# A nanobody against carbon monoxide dehydrogenase subunit G

The starting design is a nanobody that rests mainly its CDR2 loop against a largely helical patch of carbon monoxide dehydrogenase subunit G from Hyphomicrobiales, with some help from CDR3. All structures here, and every gain or loss in binding, come from computation rather than measurement.

Target sequence: MDFGGRYRIGASRVLVWEALNNPEMLKAAIPGCSHIGWTGPDTLDLAITVNLGVVKPVFKGELVLTNVVPAASYTLAGKGKGGLLGLAEGAADIVLADDGDQTLLSFTARGGASGQIMKLGKAVIGNSAQKIIDGFFERFATAMGAEIEPLSPA

Starting nanobody: DVQLVESGGGSVQAGGSLRLSCAASGKFSSIYAMGWFRQAPGKEREGVAAGYVRFALTYYADSVKGRFTVSLDNAENTVYLQMNSLKPEDTALYYCAARSSLYGGLLDPEEYNYWGQGTQVTVSS

Predicted structure:
Amino acid sequence: MDFGGRYRIGASRVLVWEALNNPEMLKAAIPGCSHIGWTGPDTLDLAITVNLGVVKPVFKGELVLTNVVPAASYTLAGKGKGGLLGLAEGAADIVLADDGDQTLLSFTARGGASGQIMKLGKAVIGNSAQKIIDGFFERFATAMGAEIEPLSPA
Amino acid sequence: DVQLVESGGGSVQAGGSLRLSCAASGKFSSIYAMGWFRQAPGKEREGVAAGYVRFALTYYADSVKGRFTVSLDNAENTVYLQMNSLKPEDTALYYCAARSSLYGGLLDPEEYNYWGQGTQVTVSS
Repeated sequence: MDFGGRYRIGASRVLVWEALNNPEMLKAAIPGCSHIGWTGPDTLDLAITVNLGVVKPVFKGELVLTNVVPAASYTLAGKGKGGLLGLAEGAADIVLADDGDQTLLSFTARGGASGQIMKLGKAVIGNSAQKIIDGFFERFATAMGAEIEPLSPA
Repeated sequence: DVQLVESGGGSVQAGGSLRLSCAASGKFSSIYAMGWFRQAPGKEREGVAAGYVRFALTYYADSVKGRFTVSLDNAENTVYLQMNSLKPEDTALYYCAARSSLYGGLLDPEEYNYWGQGTQVTVSS
């Protein structure tokens, strides 16, 4: 079962791509992220403190970028163990298309990544899986200084 | 090559305000981020505030949050630092810096490859 979202971002596709590939922009978009950075040409490591109420576990993991078409698409694959990012087999696809001077961004979480997002939504007080994803892209757009509109229904 | 020239430093009493500016000239299109760093006597240079040329994201050292504001004016190739509620602890030589690298922490001085000569800020009791 796949999970995803579509967004209109008030910036060019090249700028959205540059921001997606900047770890500081990603760090700003992930609540509790204390570190995210490149460890290789297609590998990121990260550390996130997740607020589950009484406990605040720190999750560490790796993301590997594959199927990269610059300014157009890529696949993010989760690598590691433990916590919400510990599933080795999860993948998410990001696709960017022009919408006039703006960008249409499509996000699709596949297999284990979809399950992890649903578990995070249930574990974070007051949030759903969709709110987790929408919140990420809203904070990402704020960091860019761009407007964002979730496209719903699809 | 990029050249950076700071201005706006000076002496002020605690609680006062100063505005620093840094004009960039040269090949500005190769600059990804700009920021302000400071060095007090006997201490290491530390990041104060920085931001991206093409994005809204800015970072501040904890010691200056809520008191200092960094802003970038791409039309004039200038970065500003508005310093309010100044404290004697803010006394330092303030440097403007720029980098052409996409990656690295915004407040890490090691990530910056262009530096101004610095402008002195002195805050007296």

Numbering runs sequentially along each chain, not by an antibody scheme. Changes are always in the binder, and each round builds on the best design so far.

## CDR2 and its neighboring loops

What do A56S and L57R do together? Binder A56 and L57 both hydrogen-bond to the backbone of target A143, and L57 lies against target E24, M25, A28 and A143. The pair is predicted to weaken binding sharply, leaving no reliable placement. Charged arginine may suit leucine's mostly nonpolar site poorly.

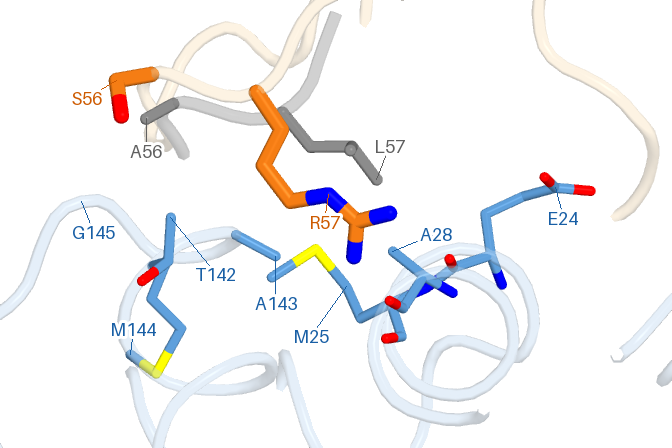
L57R and A56S overlaid on the earlier pose near target M25 and A143, with old side chains gray, new ones orange and target residues blue. Each close-up shows one of several predicted models, with close polar atoms joined by dashes; the text follows the consensus of the predictions, so the two can differ.

How does A56S fare with Y103R and G104D? In CDR3, Y103 only grazes target N21, P23 and W38, and G104 grazes target E24. The variant underperforms badly in silico, and its position becomes uncertain. Aspartate might repel E24 or restrict a loop that needs glycine's flexibility.

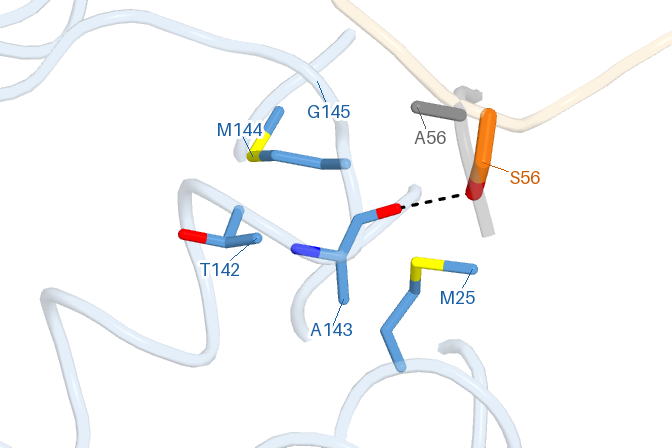
A56S beside target A143, M144 and G145.

What about Y32W and Y52R? Y32 in CDR1 brushes target E18, while Y52 hydrogen-bonds to target N22. Predicted binding is much weaker, with no dependable pose. Arginine may fail to reproduce the tyrosine's hydrogen bond, though the bulkier W32 could also contribute.

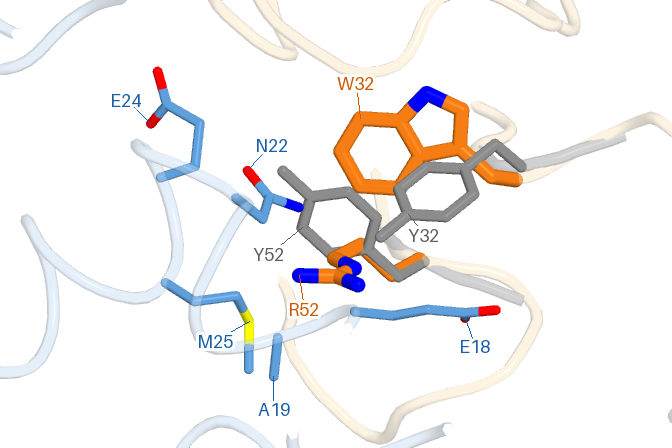
Y52R and Y32W overlaid on the earlier pose near target E18 and N22.

How do A56L and L57Y affect the loop? The old residues hydrogen-bond, backbone to backbone, with target A143 and, for A56, M144. This variant is predicted to bind far more weakly and cannot be placed reliably. Two larger side chains may crowd the close approach those bonds require.

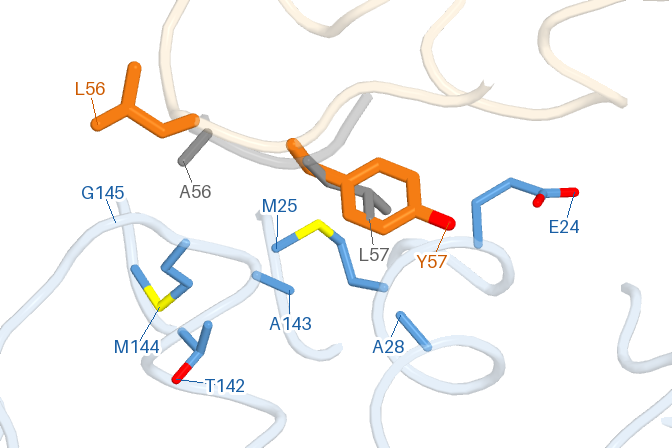
L57Y and A56L overlaid on the earlier pose near target A28, A143 and M144.

## The patch around target A19 and M25

What follows from Y32T and F55L? Y32 is peripheral, while F55 sits against target E18, A19, M25 and M144. The pair underperforms by a wide margin in silico, without a settled pose. Leucine keeps the hydrophobic character but may cover this patch less well than an aromatic ring.

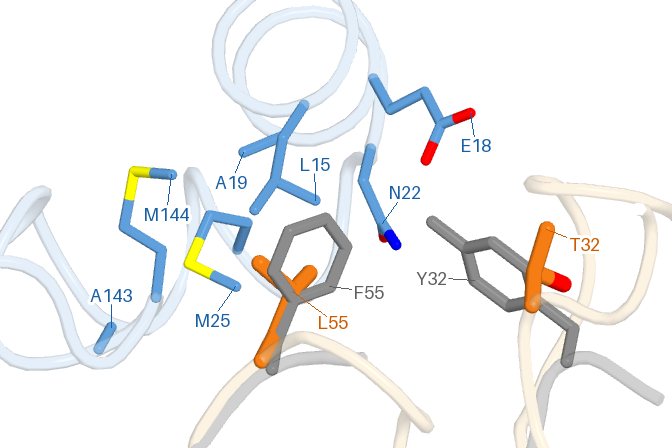
F55L and Y32T near target E18, A19, M25 and M144.

And F55W with Y59T and L102I? F55 occupies that same patch, Y59 touches and hydrogen-bonds to target E24, and L102 leans on target N22. The combination is predicted to strengthen binding and becomes the best design so far.

W55 keeps the phenylalanine's partners and adds target L15 and N22. I102 meets target E18 and makes a backbone hydrogen bond to N22, while binder Y52 gains contact with target M25. T59 has no steady partner, so the bond from Y59 appears dispensable here. The broader ring plausibly fills the patch better, but the changes share the credit.

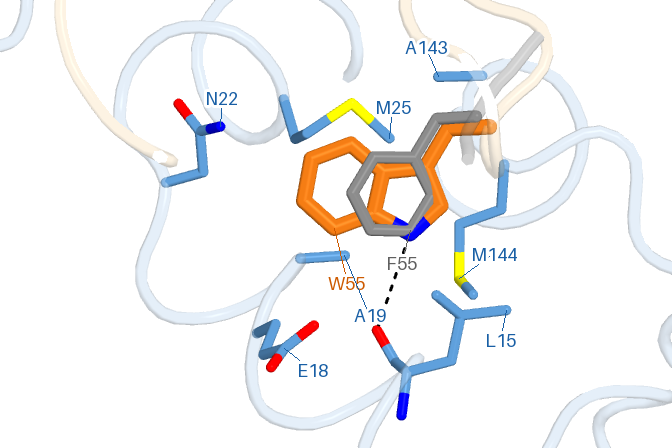
F55W among target L15, E18, A19, N22, M25 and M144.

## The CDR2 backbone and target A143

What happens with Y32E and A56S? Y32 lightly contacts target E18, and A56 bonds to the backbone of target A143 and M144. This design is predicted to bind more tightly, so both changes are carried forward.

S56 keeps the backbone bonds, and E32 has no lasting target contact. Binder Y52 now lies against target E24, while Y103 loses a contact with target N22. These shifts do not clearly explain the gain, but they suggest that serine fits here and was not the main problem in the earlier rounds.

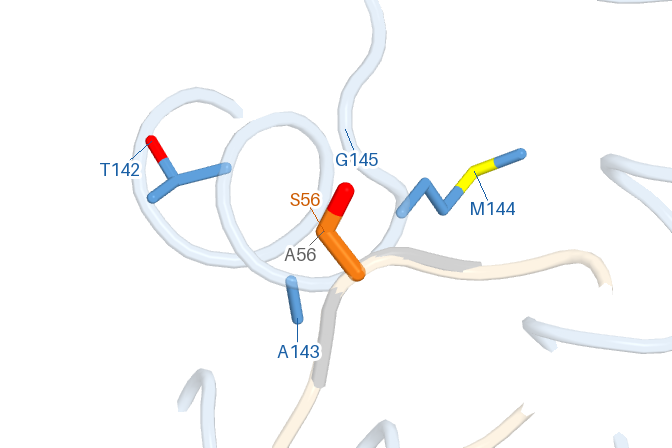
A56S beside target T142, A143, M144 and G145.

What is the effect of L57V and T59V? L57 spans target E24, M25, A28 and A143, while T59 just reaches E24. The changes are predicted to weaken binding greatly.

V57 keeps its backbone bond and its contacts with M25 and A143, but loses E24 and A28. V59 has no steady partner, and binder S56 gains a hydrogen bond to the backbone of target G145. Valine is probably too short to fill leucine's place, a loss the extra bond does not seem to offset.

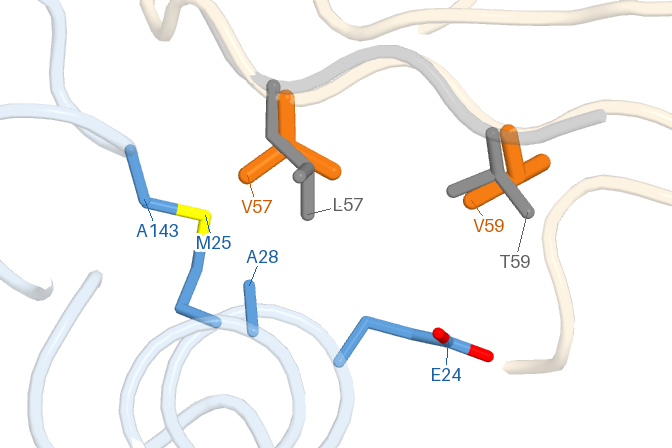
L57V and T59V near target E24, M25, A28 and A143.

How do Y52S and L57D compare? Y52 bonds to target N22 and, like L57, rests on target E24 and M25. The variant falls far behind in silico, with no trustworthy pose. Serine likely lacks tyrosine's reach, and aspartate would put a negative charge beside E24.

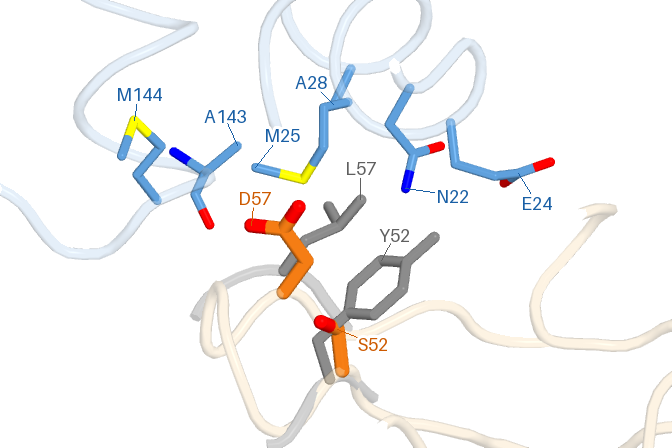
L57D and Y52S overlaid on the earlier pose near target N22, E24 and M25.

## Contacts around target E18 and N22

What comes of Y52R with I102V? Both old residues hydrogen-bond to target N22, and I102 also touches target E18. Binding is predicted to weaken substantially, and the placement is uncertain. Valine trims only one carbon, so losing the tyrosine seems the likelier cause, even with a positive replacement near acidic E24.

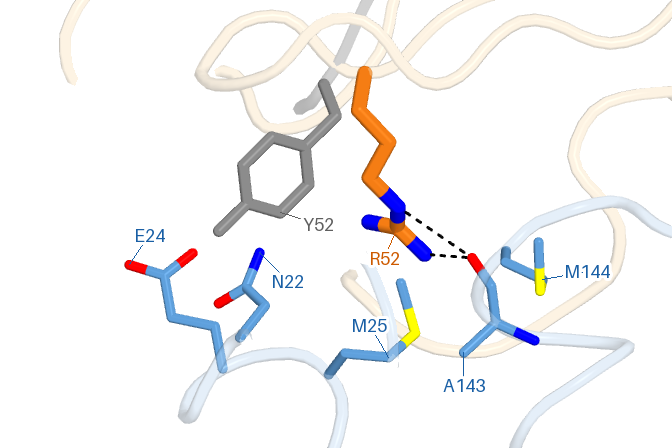
Y52R near target N22, E24 and M25.

What do R54P and L57H bring? R54 lies against target L15 and forms a salt bridge with target E18, while L57 covers target M25 and A28. The design is predicted to bind much more weakly and finds no clear pose. Proline cannot make the salt bridge and may distort CDR2, and histidine is more polar than leucine.

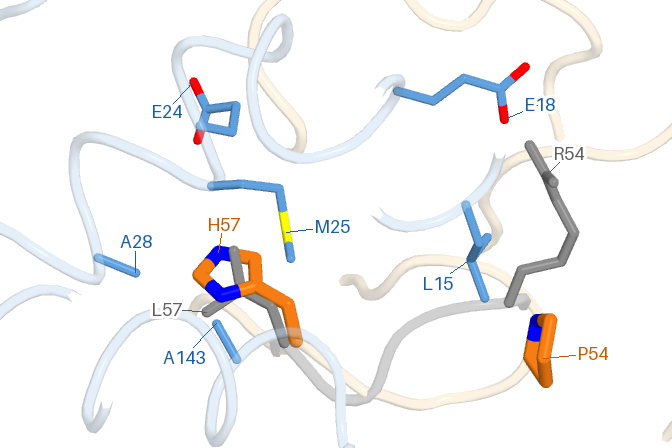
L57H and R54P overlaid on the earlier pose near target L15, E18 and M25.

How does the interface respond to Y52H and W55A? Both old rings contact target N22 and M25, with W55 extending to target L15 and M144. The variant underperforms heavily in silico and has no reliable pose. Alanine would leave the patch largely uncovered, and histidine may be too short to bond as tyrosine does.

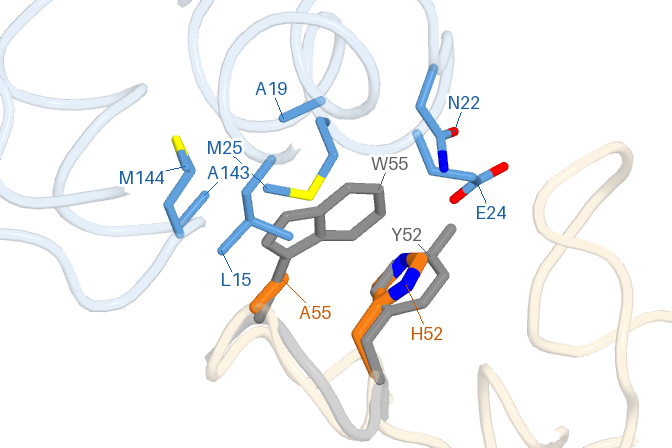
W55A and Y52H overlaid on the earlier pose near target A19, N22 and M25.

What about W55F, L57R and Y103R? W55 and L57 share target M25, while Y103 skims target N21. A large loss of binding is predicted, with the placement unresolved. Phenylalanine is compatible with the starting pose, so suspicion falls more on the arginines, each already seen in a much weaker variant.

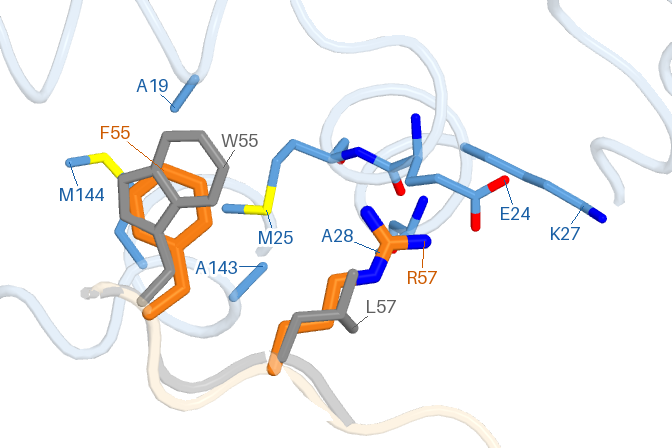
W55F and L57R overlaid on the earlier pose near target A19, M25 and A28.

## CDR3 and the rim near target E24

What results from Y103L and G105Q? The old residues make only glancing contact with target N21 and E24, respectively. The pair is predicted to weaken binding severely. The nanobody shifts its pose, and neither new residue holds a steady target contact. The old residues may matter more for shaping CDR3 than for touching the target.

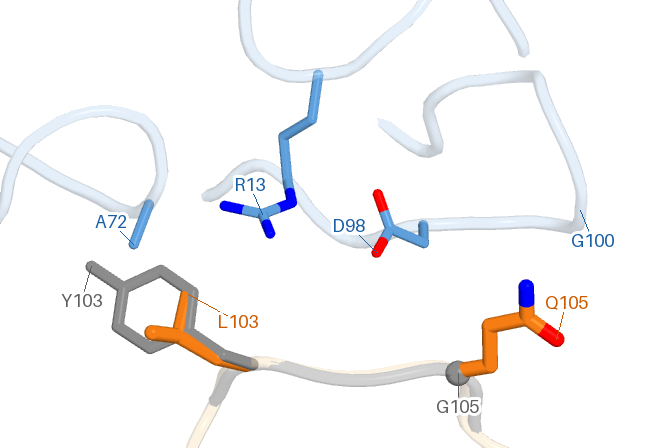
Y103L and G105Q, with the old binder overlaid on the new pose, and target R13, A72, D98 and G100.

How do L57T, G104Q and G105T fare? L57 lies across target E24, M25, A28 and A143, and both glycines brush E24. Predicted binding drops steeply, with no convincing placement. Threonine is shorter and more polar than leucine, and replacing the glycines may also strain CDR3.

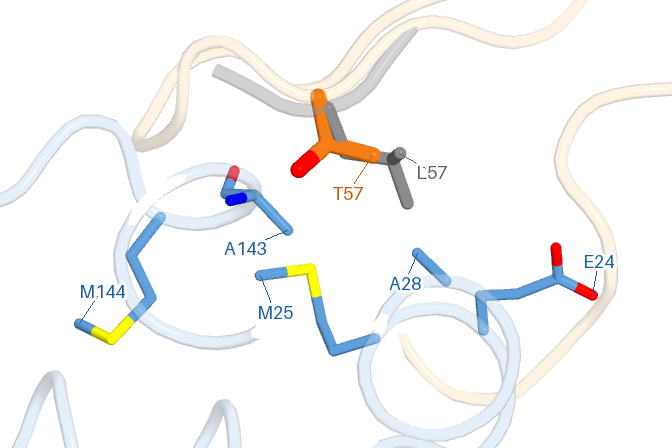
L57T overlaid on the earlier pose near target E24, M25, A28 and A143.

What do S56A and L106Y do? S56 bonds to the backbone of target A143 and M144, and L106 sits at the fringe of target E24. The variant greatly underperforms in silico and cannot be positioned with confidence. Alanine makes those same bonds in earlier designs, so the bulkier Y106 is the likelier cause, though its effect is not isolated.

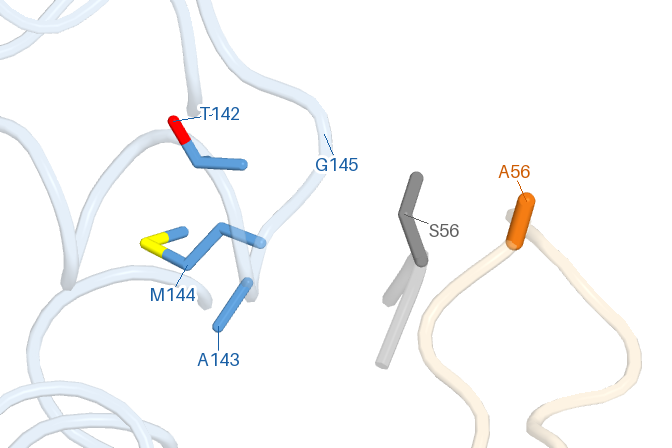
S56A overlaid on the earlier pose beside target A143, M144 and G145.

## What this target wants from a binder

The best design overall carries Y32E, F55W, A56S, Y59T and L102I. It is predicted to bind far more tightly than the start, with a confidently modelled interface.

Final nanobody: DVQLVESGGGSVQAGGSLRLSCAASGKFSSIEAMGWFRQAPGKEREGVAAGYVRWSLTTYADSVKGRFTVSLDNAENTVYLQMNSLKPEDTALYYCAARSSIYGGLLDPEEYNYWGQGTQVTVSS

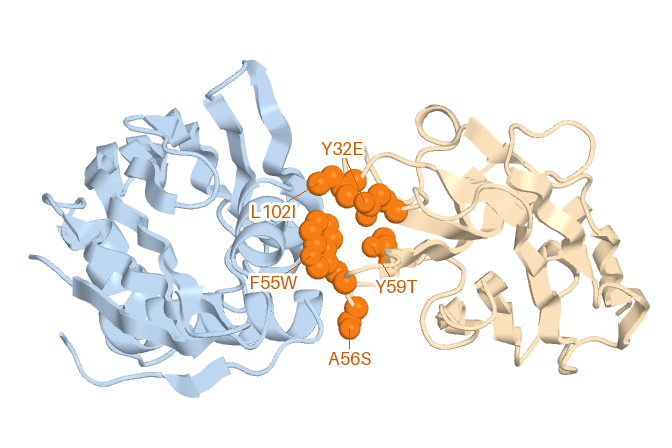
The whole final complex, with the target pale blue, the binder pale orange and side chains that differ from the start as orange spheres.

Every round combines changes, so preferences at single positions are inferences. The predictions favor a large aromatic at binder position 55, with tryptophan covering target L15, E18, A19, N22, M25 and M144. They favor a small residue at 56 and leucine at 57, where the backbone pairs with target A143 and M144 and the leucine reaches across to target A28.

Around that core, they favor tyrosine at 52 to hydrogen-bond with target N22, arginine at 54 to pair with target E18, and isoleucine at 102 to contact both. Positions 32 and 59 appear not to need steady target contacts.

The predictions argue against shrinking position 55 below an aromatic ring, replacing Y52, or making position 57 shorter, bulkier or more polar. They also favor leaving binder residues 103 to 106 alone: despite their light contacts, every variant that alters them is predicted to bind far more weakly.